Client: The target is a MarR family transcriptional regulator from Methanosphaerula palustris.

Target sequence: MGDIHLIRKLAYLYWFKRRFMAKELTLYGLSPGHHPFLMVLYHMDGVRLEELARVLRVDKAVSTRMVRGLIEEGFAYRERDRTDKRAYRVFLTEKGRALHPKIVEMIDILTEVYLDGFSDEERILLVQMFDRMVKNVERAECDLNERNQKIMSKSSKDAGEDLTEEPGSKKEEDGV

Starting minibinder: EPSEIEKEFHRKFREAFEAAREEAERAGGGADKDAIYRRLAGRLNRLADVYYSLIRREKRRRQ

Consultant: All structures and binding effects here come from computation, not experiment.

Client: What does E6M/L40A do to the starting design?

Consultant: The modelled interface is essentially unchanged. Binder Met6 still touches target Tyr42 but lacks glutamate's hydrogen bond, and the small Ala40 loses target Val55. Neither contact seems essential, and the starting design remains the current lead.

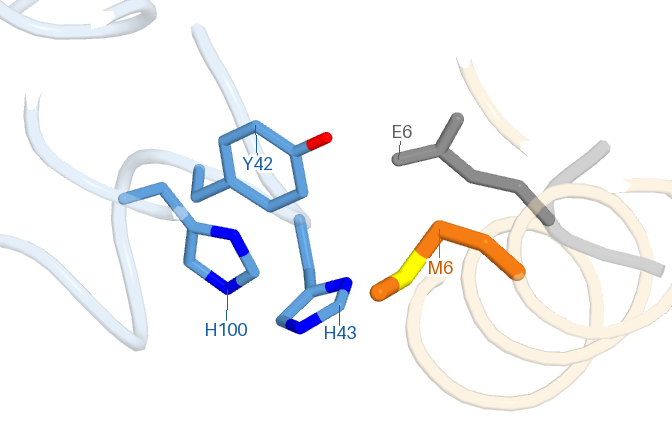
E6M beside target Tyr42, His43 and His100, with the old side chain gray, the new one orange and target residues blue. Only one of the repeated predictions is pictured each time, with dashes for its possible hydrogen bonds; the discussion ignores those that don't recur across predictions.

Client: And A31E/K59Y?

Consultant: Again the modelled interface holds level, so neither is kept. In the binder's second helix, Tyr59 finds target His100, Pro101 and Val104, where lysine had no lasting partner. Position 31 loses a faint contact with target Gln149, and binder Phe17 leaves target Val55, so gains and losses may cancel.

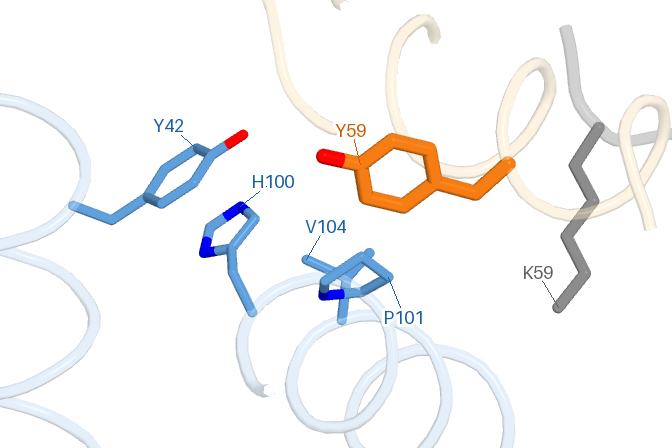
K59Y near target His100, Pro101 and Val104, with the old binder superimposed on the new pose.

Client: How does L44F/Y52L fare?

Consultant: The modelled interface deteriorates sharply, leaving no reliable placement. Binder Tyr52 lay against target Met39 and His100 and hydrogen-bonded to His43 and His100, bonds leucine cannot make. Binder Leu44 only grazed target Val55, but a bulkier ring there could also be responsible.

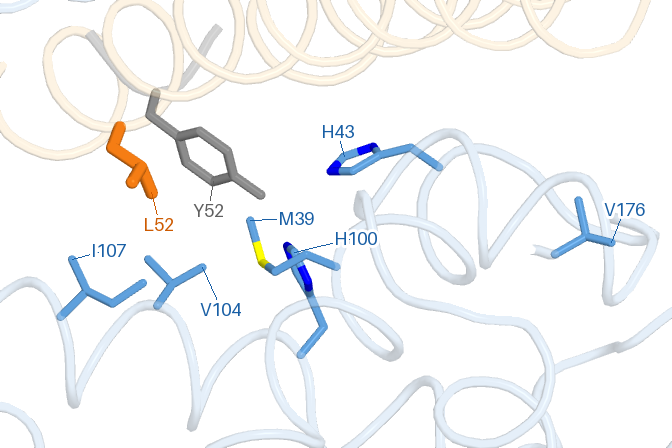
Y52L with target Met39, His43, His100 and Val104.

Client: What about F9L/R21E?

Consultant: The modelled interface deteriorates severely, and the binder's position becomes uncertain. In its first helix, Phe9 rested on target His43, while Arg21 formed a salt bridge with target Glu51. Glutamate would face a like charge there, a plausible cause, though the lost ring may matter too.

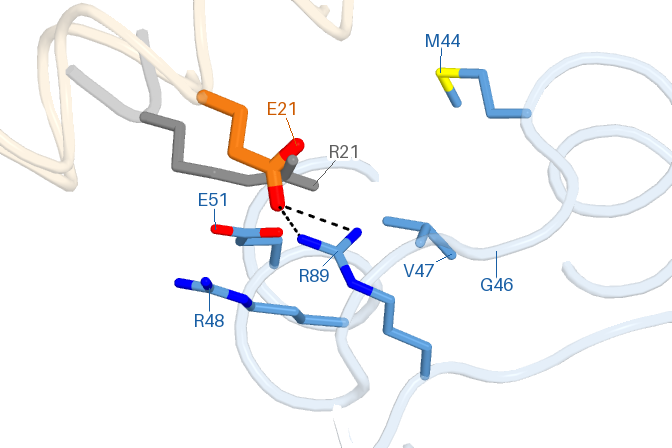
R21E among target Gly46, Arg48, Glu51 and Arg89.

Client: What happens with F13Q/L40F?

Consultant: A large deterioration of the modelled interface, with no trustworthy pose. Binder Phe13 covered target His43 and Met44, a surface that polar glutamine probably suits less well. Phenylalanine at binder position 40 might also crowd the spot beside target Val55.

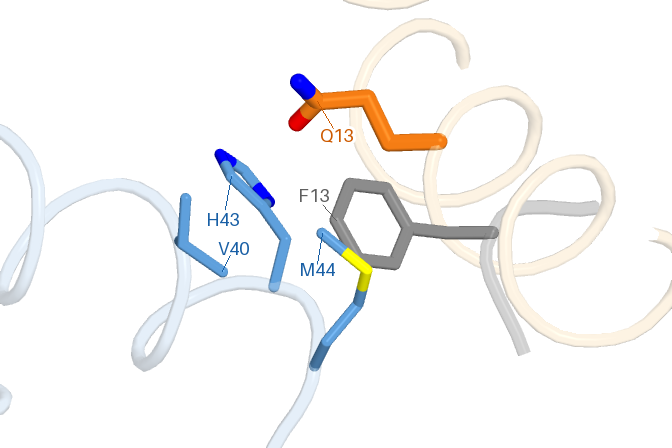
F13Q beside target Val40, His43 and Met44.

Client: And E18L/R56A?

Consultant: The modelled interface improves, making this mutant the current lead. Binder Leu18 settles against target Met44, which glutamate only brushed, and hydrophobic side chains pair well. Ala56 gives up a salt bridge to target Asp108. Elsewhere, binder Arg21 gains a hydrogen bond to the target's Gly46 backbone, and binder Lys33 reaches target Arg54. The leucine is a likely contributor, but is not isolated.

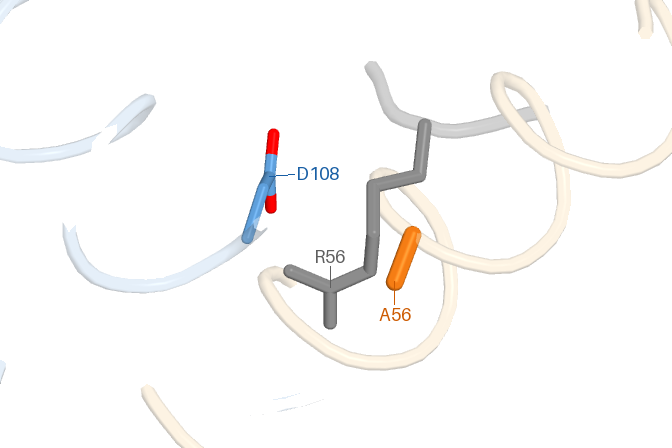
R56A beside target Asp108.

Client: What does G42I/K59Y do to that design?

Consultant: The modelled interface deteriorates heavily, and no dependable pose emerges. Binder Gly42 had no regular partner, while Lys59 in the current lead pairs with target Asp108. Losing that salt bridge or adding bulk could matter, but the contacts do not settle it.

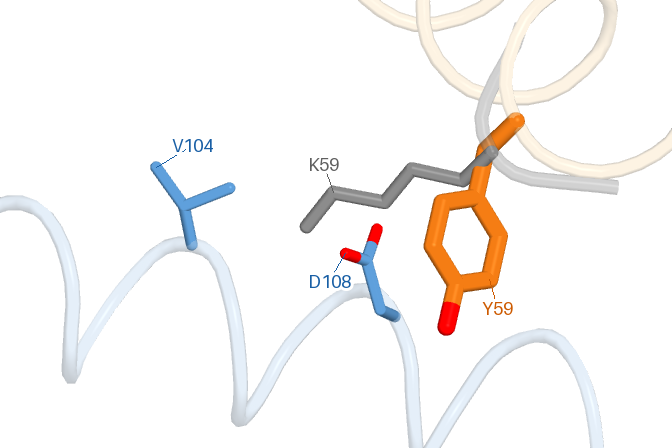
K59Y near target Val104 and Asp108, with the mutant overlaid on the earlier design's pose.

Client: How about F9L/D34E?

Consultant: The modelled interface deteriorates. Binder Leu9 still meets target His43, but Glu34 only skims target Arg54, where aspartate made a salt bridge. Binder Phe13 also slips off target Val40 and Met44. With the charge preserved, side-chain length may matter at 34, though the leucine could share the blame.

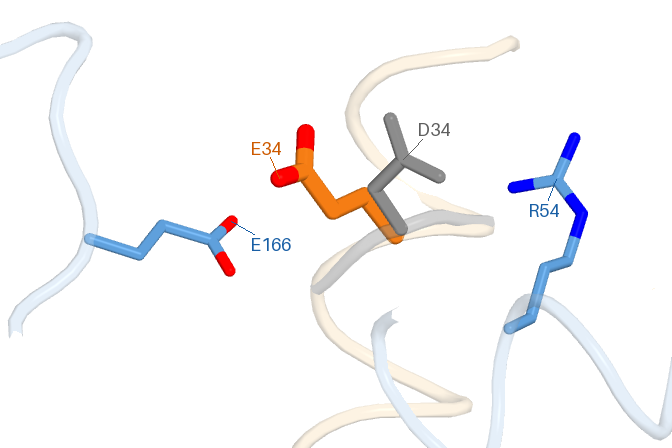
D34E with target Arg54 and Glu166.

Client: And H10L/K33Y/R38A/K59H?

Consultant: Here the modelled interface deteriorates drastically, with no credible docking. Binder His10 hydrogen-bonded to target His43, which leucine's side chain cannot do. Binder Lys33 lay along target Arg54, Lys59 paired with target Asp108, and Arg38 sat near the like-charged target Arg57. No single mutation can be blamed.

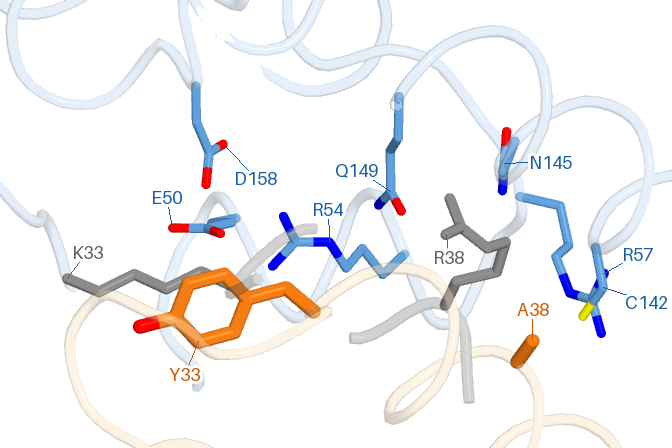
K33Y and R38A near target Glu50, Arg54, Arg57 and Asn145.

Client: What comes of F17I/Y52L/S53L/R60N?

Consultant: The modelled interface deteriorates greatly, and the pose is unresolved. The binder loses the rings of Phe17, which spanned target Met44, Val47 and Glu51, and Tyr52, which touched target Met39 and Val176. These seem likelier causes than losing Ser53, which had no lasting partner, or Arg60, which sat near target Arg123.

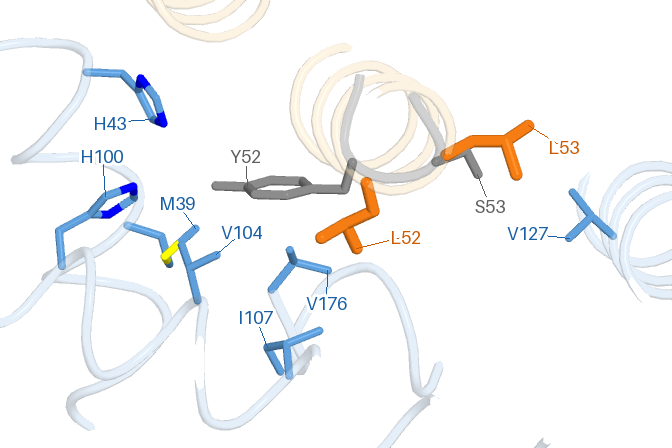
Y52L and S53L near target Met39, His43 and His100, with the mutant overlaid on the earlier design's pose.

Client: What about E25R/Y52E?

Consultant: This mutant's modelled interface deteriorates. Reversing the charge at binder position 25 breaks a salt bridge to target Arg48. Binder Glu52 keeps none of tyrosine's contacts, probably because a short, charged side chain suits the surface around target Met39 poorly.

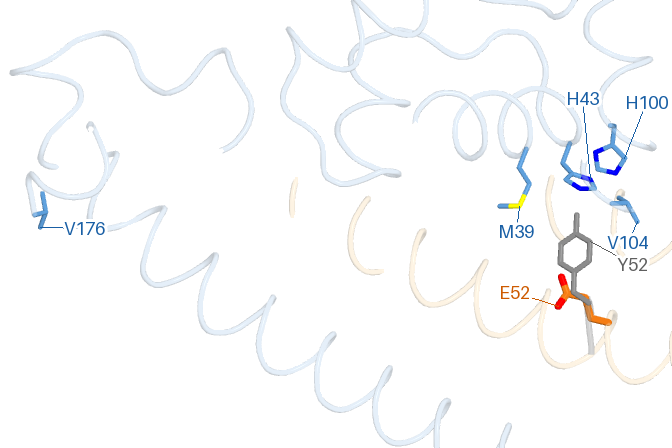
Y52E with target Met39, His43, His100 and Val176.

Client: And F13S/R14K?

Consultant: The modelled interface deteriorates steeply, with no convincing placement. Binder Phe13 covered target Val40, His43 and Met44, and serine is too small to replace it. Lysine keeps the charge of binder Arg14, which leaned on target Met44, so the missing ring is the stronger suspect.

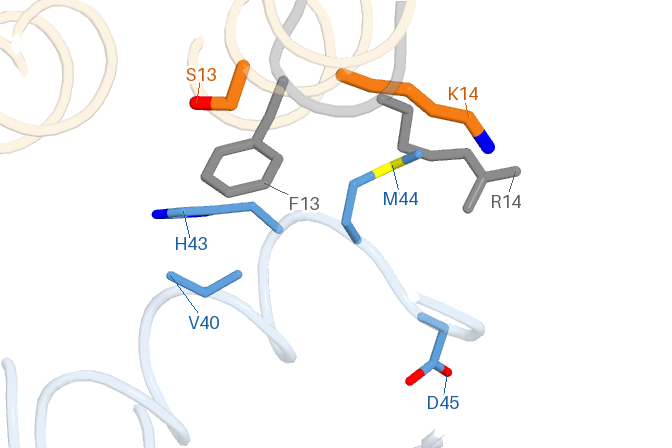
F13S and R14K beside target Val40, His43, Met44 and Asp45.

Client: How does Y37H/R38V turn out?

Consultant: It makes the modelled interface deteriorate. Binder Tyr37 hydrogen-bonded to target Glu51 and lay across Glu51, Arg54 and Val55; the shorter histidine retains only Arg54. Binder Val38 removes a like-charge pairing and touches target Arg57 and Cys142, but apparently cannot compensate.

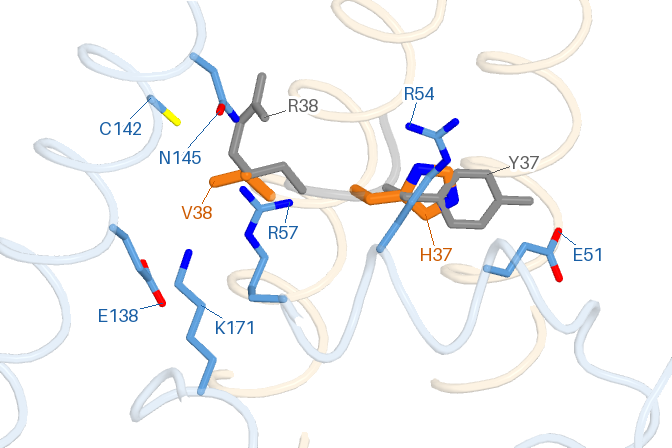
Y37H and R38V among target Glu51, Arg54, Arg57 and Cys142.

Client: What of R14G/R21H?

Consultant: The deterioration of the modelled interface is large, and the binder cannot be placed reliably. Glycine at 14 removes the side chain touching target Met44 and may loosen the helix. Histidine at 21, shorter and mostly neutral, is unlikely to reproduce arginine's bonds to target Glu51 and Gly46.

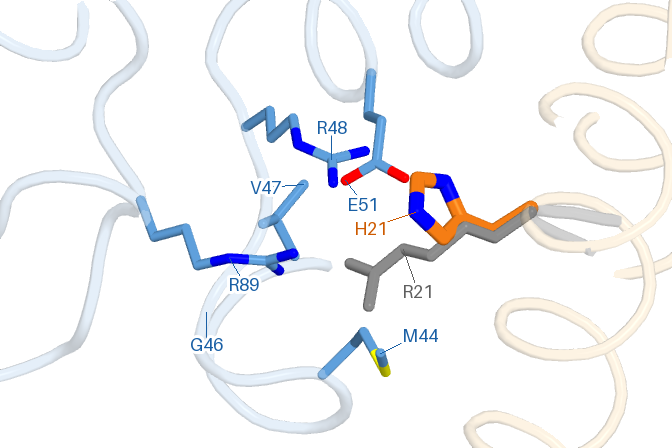
R21H near target Gly46, Glu51 and Arg89, with the mutant overlaid on the earlier design's pose.

Client: And R14Y/Y37T?

Consultant: Once more the modelled interface deteriorates badly, without a settled pose. Threonine at binder position 37 probably cannot span target Glu51, Arg54 and Val55 as tyrosine did. Swapping the flexible binder Arg14 for a ring beside target Met44 may also cost something.

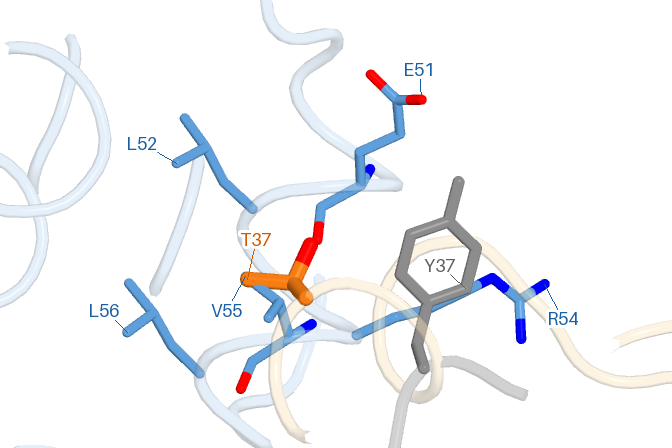
Y37T near target Glu51, Arg54 and Val55, with the mutant overlaid on the earlier design's pose.

Client: What does F9Y/A31E/G42I/K59Y do?

Consultant: With these the modelled interface improves, and the mutant becomes the current lead. Binder Tyr9 keeps the contact with target His43, while the previously unengaged positions 31 and 42 reach target Gln149 and Glu138, respectively. Binder Tyr59 rests on target His100, Pro101 and Val104 and hydrogen-bonds to His100, as binder Arg60 takes over the salt bridge to target Asp108. G42I/K59Y alone did very poorly, so its effect seems to depend on F9Y, A31E or both; the contacts do not show why.

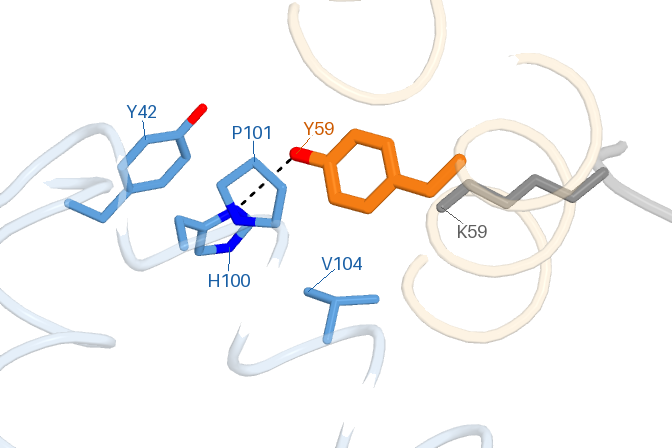
K59Y near target His100, Pro101 and Val104, with the old binder superimposed on the new pose.

Client: How does L40Y/Y52K compare with that?

Consultant: The modelled interface deteriorates by a wide margin. Binder Tyr40 loses leucine's contact with target Val55. Binder Tyr52 fitted against target Met39, His100 and Val104, hydrogen-bonding to His43 and His100, whereas lysine merely grazes target Val104, Ile107 and Thr111. That site appears to favor a ring with a polar tip.

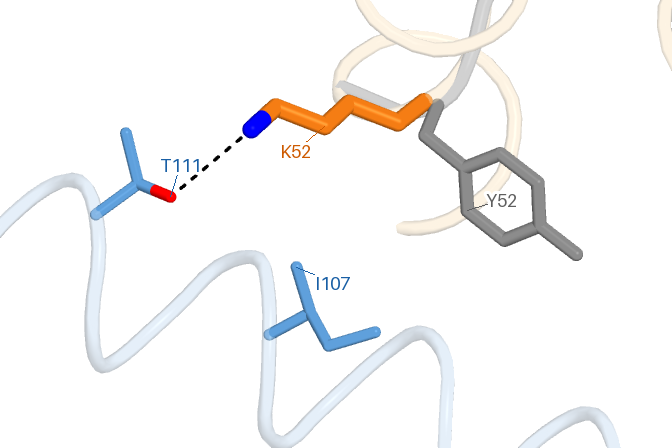
Y52K near target Ile107 and Thr111, with the old binder superimposed on the new pose.

Client: And Y9F/R21E?

Consultant: The modelled interface deteriorates strongly. Binder Phe9 still touches target His43. Binder Glu21 gains a salt bridge to target Arg89, but faces the like-charged target Glu51 and loses the hydrogen bond to Gly46. Binder Leu18 and Tyr59 also leave target Met44 and His100, respectively. The charge reversal is a likely cause, though the lost hydroxyl at 9 may contribute.

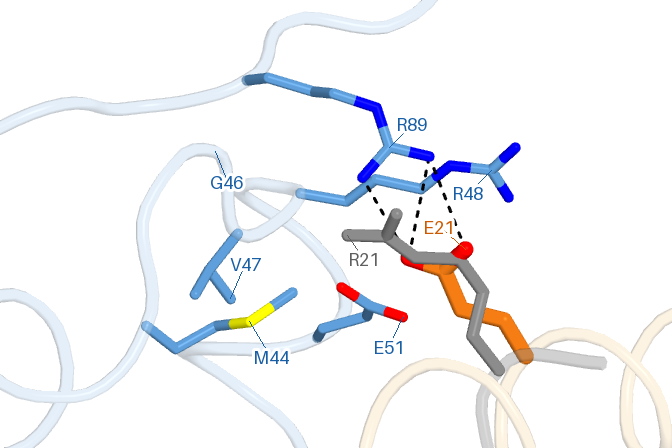
R21E among target Gly46, Arg48, Glu51 and Arg89.

Client: What about R38A/S53P?

Consultant: The modelled interface improves, giving a new current lead. Binder Arg38 pressed against target Arg57, and alanine, which hardly reaches it, plausibly relieves the repulsion. Earlier mutants that removed this arginine deteriorated, but they also altered other interface residues. Binder position 53 has no lasting target contact before or after. Proline usually disturbs a helix, and its role here is unexplained.

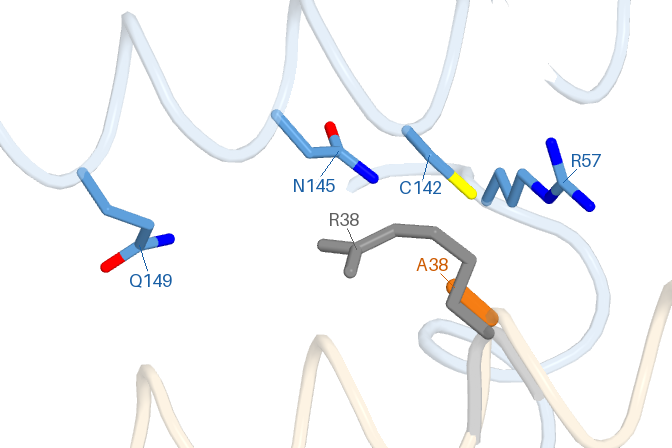
R38A with target Arg57, Cys142, Asn145 and Gln149.

Client: Which design is best overall?

Consultant: That one, carrying F9Y/E18L/A31E/R38A/G42I/S53P/R56A/K59Y. Its modelled interface is confidently predicted and greatly improved over the start.

Its sequence: EPSEIEKEYHRKFREAFLAAREEAERAGGGEDKDAIYARLAIRLNRLADVYYPLIAREYRRRQ

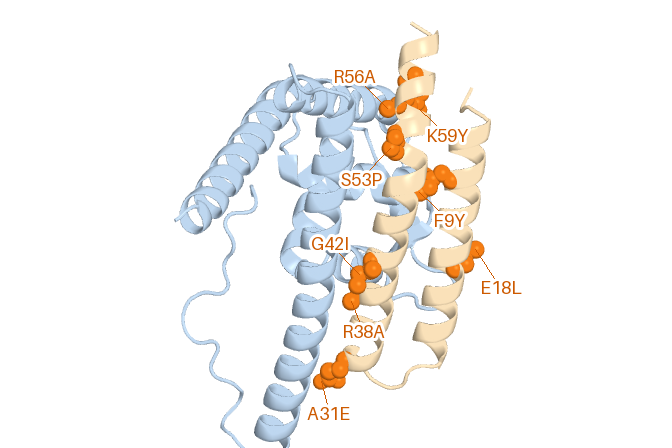
The final complex, with the target pale blue, the binder pale orange and side chains that differ from the start as orange spheres.

Client: So what does this target want from a binder?

Consultant: Mutations came in groups, so preferences at single positions are inferred. On the binder's first helix, the predictions favor aromatic and hydrophobic cover for target Val40, His43, Met44 and Val47, supplied by Tyr9, Phe13, Phe17 and Leu18. They also favor keeping binder His10 and Arg14 beside that patch, and Arg21 for target Glu51 and the Gly46 backbone.

On the second helix, they favor tyrosines that combine broad contact with hydrogen bonding: Tyr37 at target Glu51, Arg54 and Val55, and Tyr52 among target Met39, His43 and His100. Binder Tyr59 can extend that surface to target Pro101 and Val104, but helped only alongside Tyr9, Glu31 and Ile42. Around the edges, they favor complementary charges, with binder Asp34 facing target Arg54 and binder Arg60 facing target Asp108, and a small neutral residue at 38, opposite target Arg57.

The predictions argue against an acid at binder position 21, bulky rings at 40, and replacing the rings at 13, 17, 37 and 52 with smaller or charged side chains.